# Mutating a nanobody against a bacterial cupin

Target, a cupin from bacteria: MEIEVRKPTPEELEKLNIKSWPIWEKEESSFDWYYDEQETCYFLEGEVEVELPDGRRIKVEKGDLAVFPQGLKCKWNIKKAVRKHYNFG

Starting nanobody and first reference, numbered sequentially along the chain: EVQLLESGGGLVQAGDSLRLSCAASGRTSSIIAMGWFRQAPGKEREFVAAIAFPKDRTYYADSVKGRFTISRDNAKNTVYLQMNSLKPEDTAIYYCAAAEQSIAYRRALESAYAYWGQGTQVTVSS

Folding the sequences together gives this model.
């Protein structure tokens, strides 16, 4: 399973209507996570290291658009408090 | 810290309706779903209903489908459980729960919910 992480253009953010999505916030912490559904999120603040079951570590940070696929099991290591827009499905 | 406060429980007769409320306070910005569980005397706590943010998709246990409705207000920090056509077997302590992870396929698992209220008693007499 692959996590998509990229810097979106302003045009892409407008097409997705990111600003209409609710805000999720979480302080520095570590926790396991399972994705019942695909999550698309845009990071306004923060830095997280996402550890995959195969041992890969993916960095997601301020300015990133990230897509977490349905069925993904991972570990979130929040290094700087996260503030992000999010949507499921 | 998230605190959940249930209200609206009480004693009613079979066939009556009752509306439960659950207000969330504290650091609620990590919450992406809320739901209701219930526990009758001598039984395990069981899933009743859940609502998943942001699209407010709803889920129900078979025993309450068609009779109970879960909803969320515009403030998004309060959920309601409208309970119609109440039966004596609906008698239980009703607990509000909140999840920080998606519950689409795990909605009936208590372990999917990070926060719990203290419960409100609903008693349905014949």
């Amino acid at each position: 399973m692959e996590i998509e992480v990229r810097k979106p253009t302003p045009e892409e953010l407008e097409k997705l209507n990111i600003k209409s999505w609710p805000i999720w916030e979480k302080e520095e912490s570590s926790f396991d996570w399972y994705y019942d559904e695909q999550e698309t999120c845009y990071f306004l603040e923060g830095e997280v290291e996402v550890e995959l079951p195969d041992g890969r570590r993916i960095k997601v940070e301020k300015g990133d658009l990230a897509v977490f696929p349905q069925g993904l099991k991972c570990k979130w290591n929040i290094k700087k408090a996260v503030r992000k827009h999010y949507n499921f499905g | 810290e998230v605190q959940l406060l249930e209200s609206g429980g009480g004693l009613v007769q079979a066939g009556d309706s009752l509306r439960l409320s659950c207000a969330a306070s504290g650091r609620t910005s990590s919450i992406i779903a809320m739901g209701w569980f219930r526990q009758a005397p001598g039984k395990e706590r069981e899933f009743v209903a859940a609502i998943a943010f942001p699209k407010d998709r709803t889920y129900y246990a078979d025993s309450v489908k068609g009779r109970f409705t879960i909803s969320r207000d515009n403030a998004k920090n309060t959920v309601y459980l409208q309970m119609n056509s109440l039966k004596p077997e609906d008698t239980a302590i009703y607990y509000c729960a909140a999840a920080e992870q998606s519950i689409a396929y795990r909605r009936a698992l208590e372990s999917a919910y990070a926060y719990w209220g203290q419960g409100t008693q609903v008693t349905v007499s014949s």

All structures and outcomes described here were computed from a model, and none was verified by measurement.

## 1. p.Ile32Lys

The p.Ile32Lys mutant was predicted to leave the nanobody less able to bind the target. Ile32, in the binding loop CDR1, had rested against target Tyr86 and Phe88, whereas the lysine mutant could not be placed reliably. A charged group was probably a poor substitute for hydrocarbon on this aromatic patch, and isoleucine was kept.

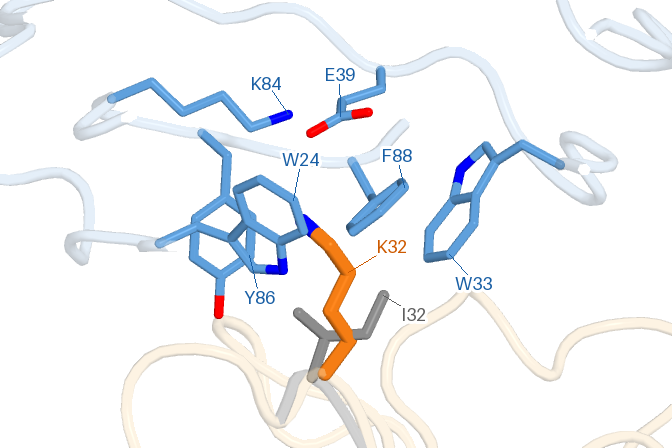
The p.Ile32Lys mutant laid onto the reference pose, with the old side chain gray, the new one orange, and target residues including Tyr86 and Phe88 blue. Each close-up shows one of several predicted models, with close polar atoms joined by dashes; the description keeps to bonds found in a majority of the models.

## 2. p.Ser30Asn and p.Tyr105Thr

As a variant of the reference, p.Ser30Asn with p.Tyr105Thr was a weaker predicted binder and was set aside. Ser30 in CDR1 had lain against target Trp24, and Tyr105 in CDR3 against target Asp36, each with a backbone hydrogen bond. No dependable binding geometry emerged for the mutant, and neither mutation could be blamed separately.

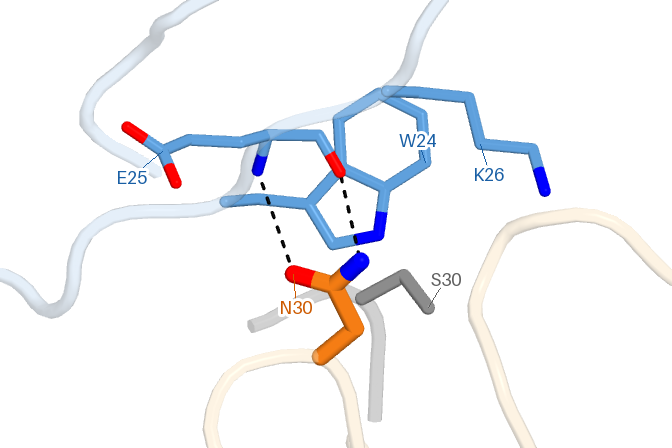
The p.Ser30Asn mutation beside target Trp24, Glu25 and Lys26.

## 3. p.Tyr105Ser

All told, the p.Tyr105Ser mutant bound about as well as the reference in the model. Serine kept the backbone hydrogen bond to target Asp36 and replaced the tyrosine's packing with further hydrogen bonding to that residue. The aromatic ring therefore appeared dispensable, although the reference stayed unchanged.

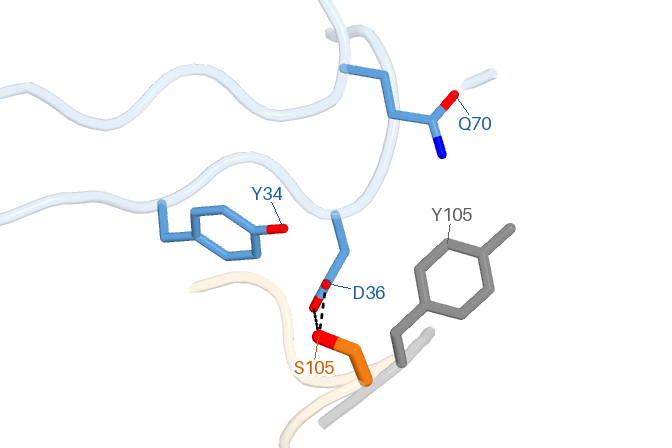
The p.Tyr105Ser mutation with target Tyr34, Asp36 and Gln70.

## 4. p.Ile32Ser and p.Glu100Gln

When p.Ile32Ser and p.Glu100Gln were applied, predicted binding went down. Serine removed much of the hydrocarbon that had met target Tyr86 and Phe88. Glutamine removed the charge of CDR3 Glu100, which had formed a salt bridge with target Lys26 and leaned on Trp33. Either loss could have mattered, but the mutant's placement was uncertain, and both mutations were dropped.

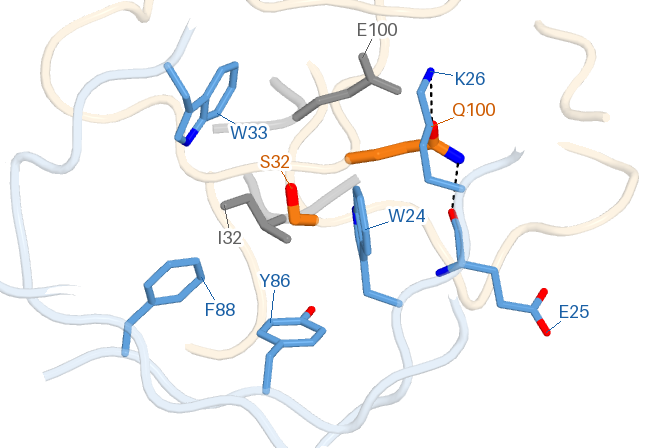
The p.Ile32Ser and p.Glu100Gln mutations with target Lys26, Trp33, Tyr86 and Phe88.

## 5. p.Ser30Ile and p.Tyr59Arg

The pairing of p.Ser30Ile with p.Tyr59Arg was of interest because it impaired computed binding. Isoleucine put a bulkier, nonpolar group where serine had met target Trp24, while Tyr59 in CDR2 had made no persistent contact with the target. Crowding at position 30 was plausible, but the model gave no trustworthy complex, and an effect of the arginine could not be excluded. Neither was retained.

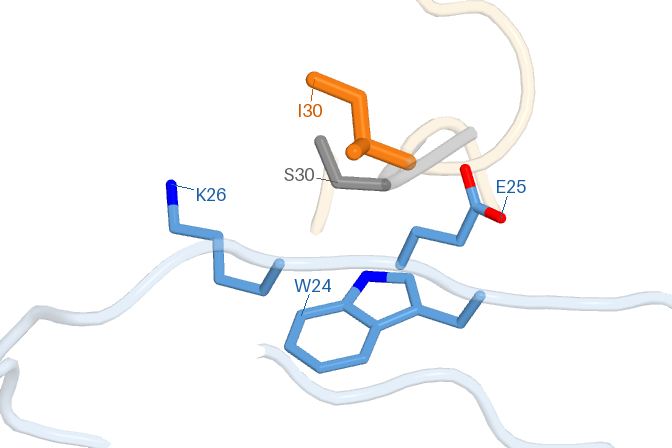
The p.Ser30Ile mutation beside target Trp24, Glu25 and Lys26.

## 6. p.Phe53Met and p.Tyr105Trp

The mutant carrying p.Phe53Met and p.Tyr105Trp was expected to leave the nanobody about as able to bind, so the reference stood. In CDR2, Met53 only grazed target Tyr86 and Phe88, as phenylalanine had. Trp105 lay against target Asp36 and Gln70 but lost the backbone hydrogen bond to Asp36, while binder Gln101 gained a hydrogen bond to the backbone of target Tyr34. These gains and losses may have cancelled.

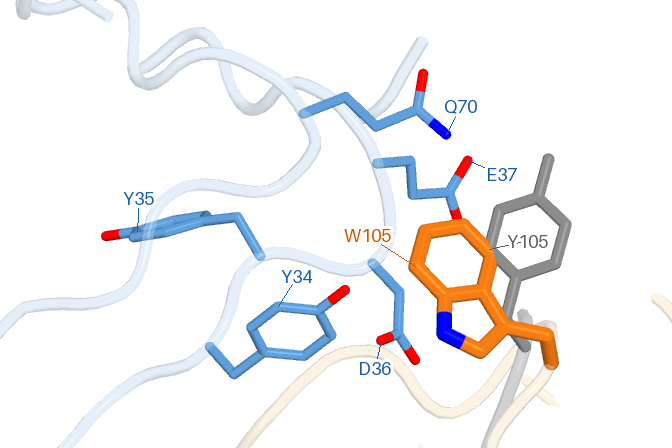
The p.Tyr105Trp mutation with target Tyr34, Asp36, Glu37 and Gln70.

## 7. p.Ser29Ala and p.Tyr105Trp

Relative to the reference, p.Ser29Ala with p.Tyr105Trp was modelled as a weaker binder and was discarded. Ser29 in CDR1 had engaged target Glu25 through backbone pairing, additional hydrogen bonding and packing, and Tyr105 had held target Asp36. The mutant had no well-defined pose. Earlier tolerance of Trp105 cast suspicion on the lost serine hydroxyl, but alanine was never tried alone.

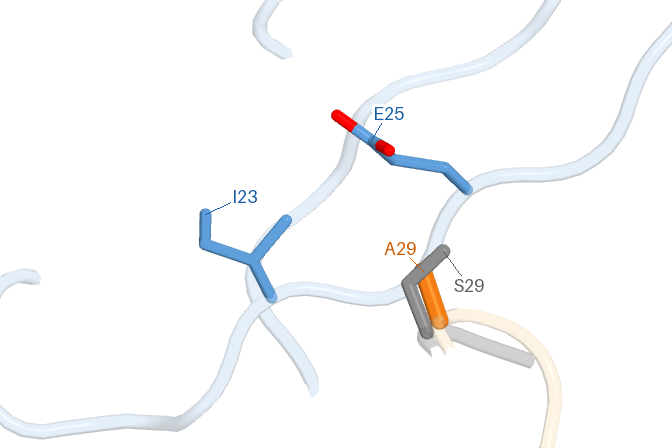
The p.Ser29Ala mutation near target Ile23 and Glu25.

## 8. p.Phe53Trp

Overall, the p.Phe53Trp mutant was predicted to bind more strongly, and it became the reference. Like phenylalanine, tryptophan made only glancing contact with target Tyr86 and Phe88, so its own contacts did not explain the gain. Binder Gln101, however, acquired hydrogen bonds to the backbone of target Asp32 and Tyr34, suggesting that the larger ring altered how the loops settled.

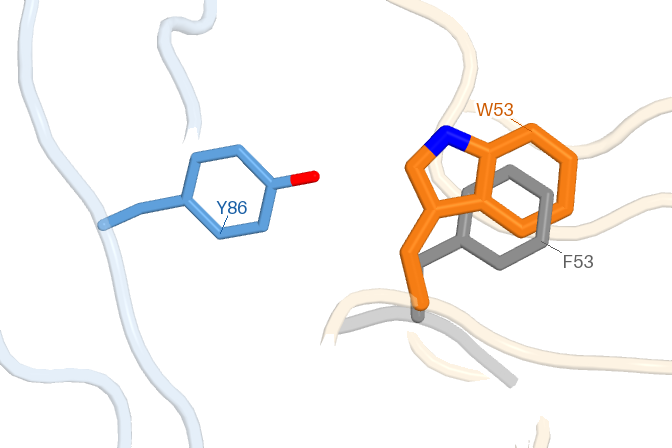
The p.Phe53Trp mutation near target Tyr86.

## 9. p.Ile103Val

When p.Ile103Val was introduced, computed binding stayed essentially flat, and the mutation was not kept. Either residue at this CDR3 position merely brushed target Asp36, so the extra carbon of isoleucine apparently contributed little.

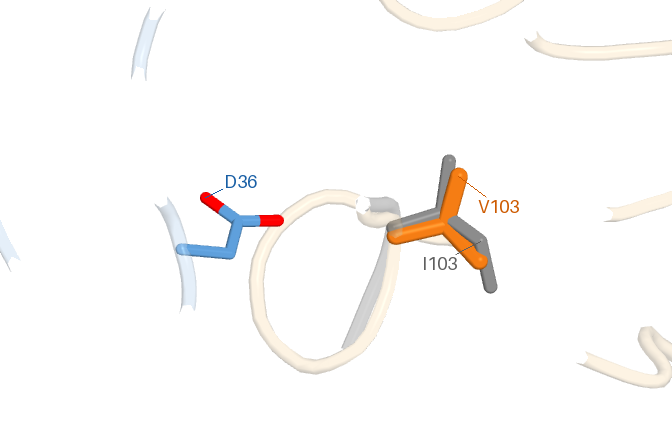
The p.Ile103Val mutation near target Asp36.

## 10. p.Ser29Val

The p.Ser29Val mutation was worth a look because it scarcely moved predicted binding. Valine still touched target Glu25 but lost the serine's hydrogen bonds to it, and binder Gln101 lost its bond to the backbone of target Asp32. Those bonds were apparently not essential here, perhaps because the branched side chain compensated through packing. The reference kept serine.

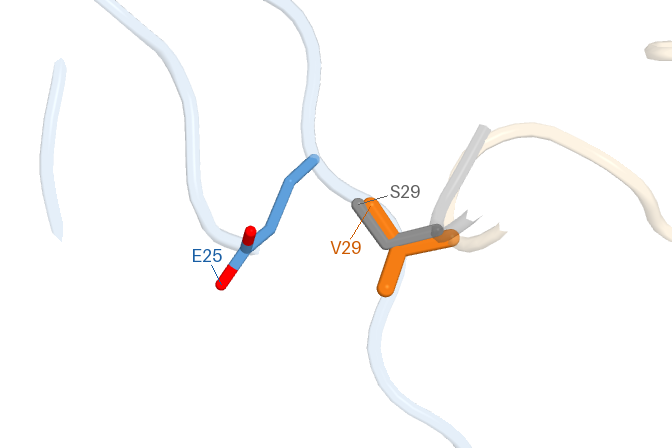
The p.Ser29Val mutation beside target Glu25.

## 11. p.Pro54Ser and p.Tyr105Arg

The mutant combining p.Pro54Ser and p.Tyr105Arg was predicted to leave the nanobody far better able to bind, and both mutations joined Trp53 in the reference. In CDR2, Pro54 had rested on target Pro22. Ser54 instead hydrogen-bonded to target Asn87 and the backbone of Phe88, and lay against Phe88, while binder Trp53 took over the contact with Pro22.

Arg105 preserved the packing and backbone hydrogen bond at target Asp36, adding a salt bridge and a hydrogen bond to that residue's backbone. Binder Gln101 lost its bonds to target Asp32 and Tyr34. A small hydroxyl side chain plausibly suited the target strand, and a positive guanidinium group the acidic loop, but their contributions were not separated.

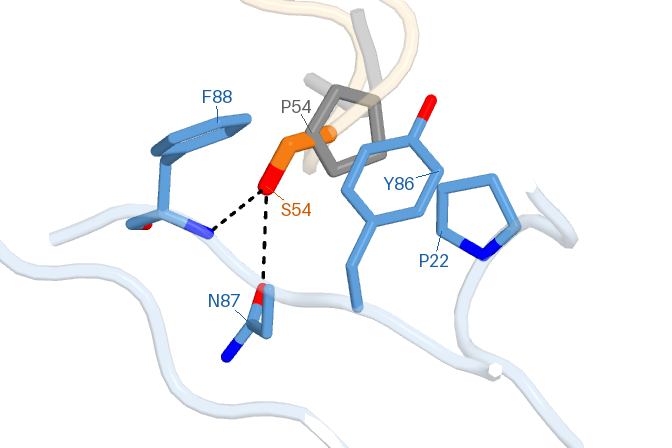
The p.Pro54Ser mutation with target Pro22, Tyr86, Asn87 and Phe88.

## 12. p.Arg106Gln

As a variant of this reference, p.Arg106Gln was a far weaker predicted binder and was rejected. Arg106 in CDR3 had lain against target Tyr34 and engaged Asp36 through a backbone hydrogen bond and a salt bridge. With glutamine, the model found no convincing arrangement of the complex. The shorter, neutral side chain probably lacked the reach and charge that suited this site.

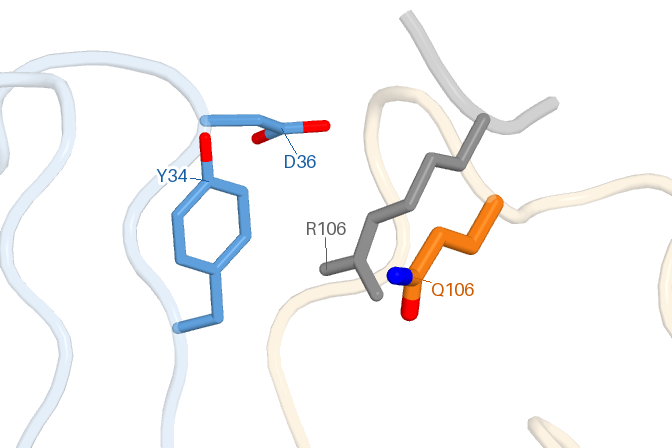
The p.Arg106Gln mutation with target Tyr34 and Asp36.

## 13. p.Ser102Asn

On balance, the p.Ser102Asn mutant bound much as the reference did in the model and was not adopted. Ser102 in CDR3 had hydrogen-bonded to target Glu37 and touched Phe88. Asparagine did the same and also reached target Asp36, suggesting that either small polar residue could serve.

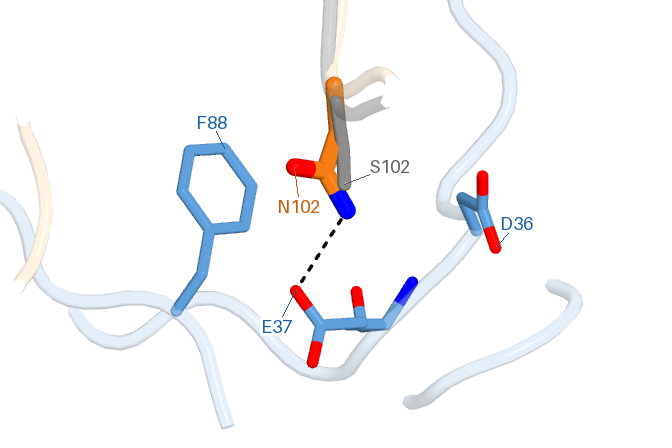
The p.Ser102Asn mutation with target Asp36, Glu37 and Phe88.

## 14. p.Lys55Gly and p.Ala104Gly

With p.Lys55Gly and p.Ala104Gly applied, expected binding fell, and the reference was retained. Lys55 in CDR2 had hydrogen-bonded to the backbone of target Phe88, whereas glycine made no lasting contact. In CDR3, Gly104 preserved the alanine's backbone hydrogen bond to target Asp36. The lost lysine contact was one possible cause, and added flexibility from either glycine was another.

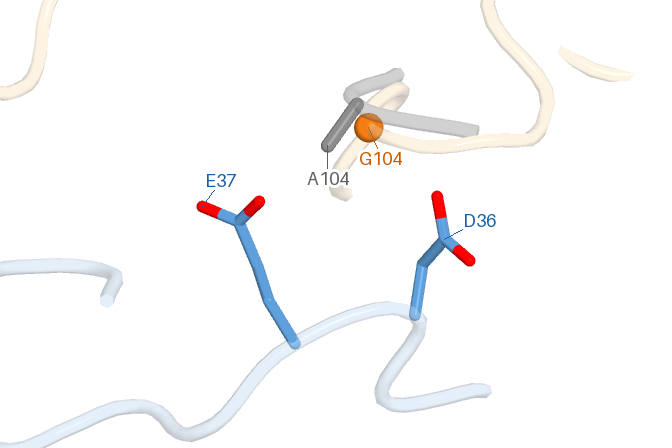
The p.Ala104Gly mutation beside target Asp36 and Glu37.

## 15. p.Ile103Val

The p.Ile103Val mutation, now alongside Ser54 and Arg105, merited another look because it again left computed binding about level. Contact with target Asp36 was marginal before and after, consistent with a peripheral role for this side chain. Isoleucine remained.

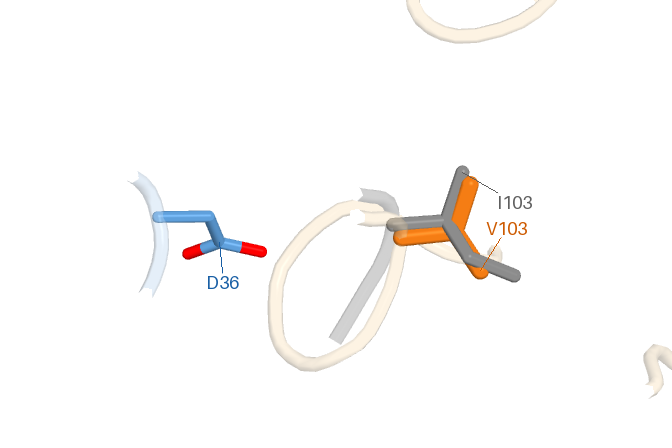
The p.Ile103Val mutation beside target Asp36.

## 16. p.Ser30Thr

The p.Ser30Thr mutant was predicted to leave the nanobody better able to bind, and it became the reference. Threonine gave up the backbone hydrogen bond to target Trp24 but packed against both Trp24 and Lys26. Binder Ser29 gained a hydrogen bond to the backbone of target Glu25, and binder Ser102 gained packing against target Glu37.

Meanwhile, binder Glu100 lost its salt bridge to target Lys26, and binder Ala104 and Arg106 lost their backbone hydrogen bonds to target Asp36. The added methyl group may have filled a small space, although so mixed an exchange did not fully explain the gain.

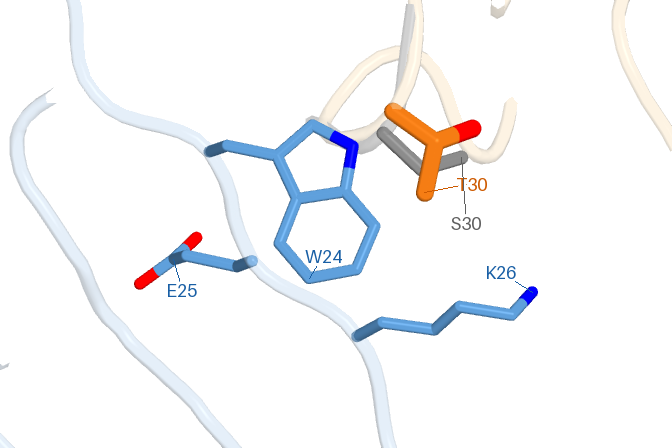
The p.Ser30Thr mutation beside target Trp24, Glu25 and Lys26.

## 17. p.Ser29Tyr

Compared with the reference, p.Ser29Tyr was a weaker binder in the model and was not kept. Tyrosine maintained backbone pairing and packing with target Glu25 but lost the serine's additional hydrogen bond to that backbone. Neighbouring binder Thr30 also lost contact with target Trp24. Since valine had been tolerated earlier, the bulk of the ring seemed a likelier cause than the loss of serine itself.

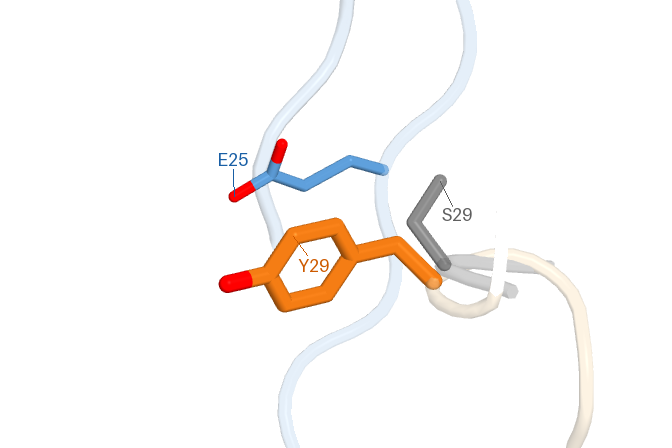
The p.Ser29Tyr mutation beside target Glu25.

## The final design and what the target favored

The best design carried p.Ser30Thr, p.Phe53Trp, p.Pro54Ser and p.Tyr105Arg. It was predicted to bind far better than the starting nanobody, with a confidently modelled interface.

Final sequence: EVQLLESGGGLVQAGDSLRLSCAASGRTSTIIAMGWFRQAPGKEREFVAAIAWSKDRTYYADSVKGRFTISRDNAKNTVYLQMNSLKPEDTAIYYCAAAEQSIARRRALESAYAYWGQGTQVTVSS

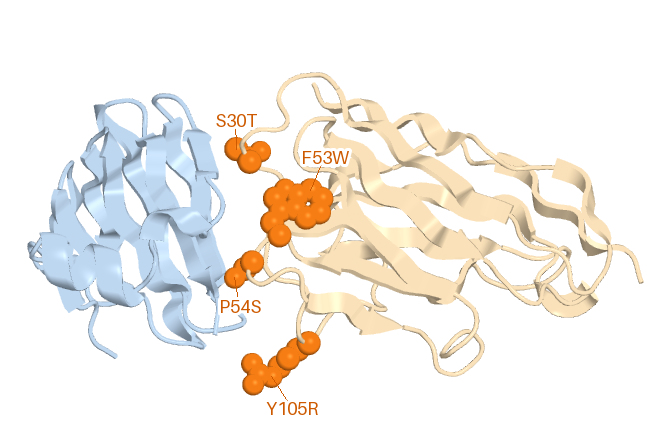
The whole final complex, with the target pale blue, the binder pale orange and the side chains that differ from the start as orange spheres.

Along the target strand from Trp24 to Lys26, the predictions favored compact CDR1 residues: serine or valine at position 29 against Glu25, and threonine at 30 against Trp24 and Lys26. At the target's aromatic patch of Tyr86 and Phe88, they favored hydrophobic Ile32. The preferred CDR2 placed the large ring of Trp53 on target Pro22, with the hydrogen-bond donors Ser54 and Lys55 at the backbone of target Phe88.

The target's acidic loops appeared to suit basic and polar partners. In the final complex, binder Arg105 hydrogen-bonded to target Asp36 and binder Ser102 to Glu37. Among unmutated positions, binder Arg27 and Arg57 formed salt bridges with target Glu27 and Glu37, respectively, and binder Gln101 rested on target Trp33. Arginine was strongly preferred to glutamine at binder position 106, although its contacts did not persist in the final model.

The predictions argued against lysine at binder position 32, a bulky ring at 29 and loss of the arginine at 106. Less certainly, because the evidence came from double mutants, they also disfavored side chains larger than threonine at 30 and glycines at 55 and 104 together.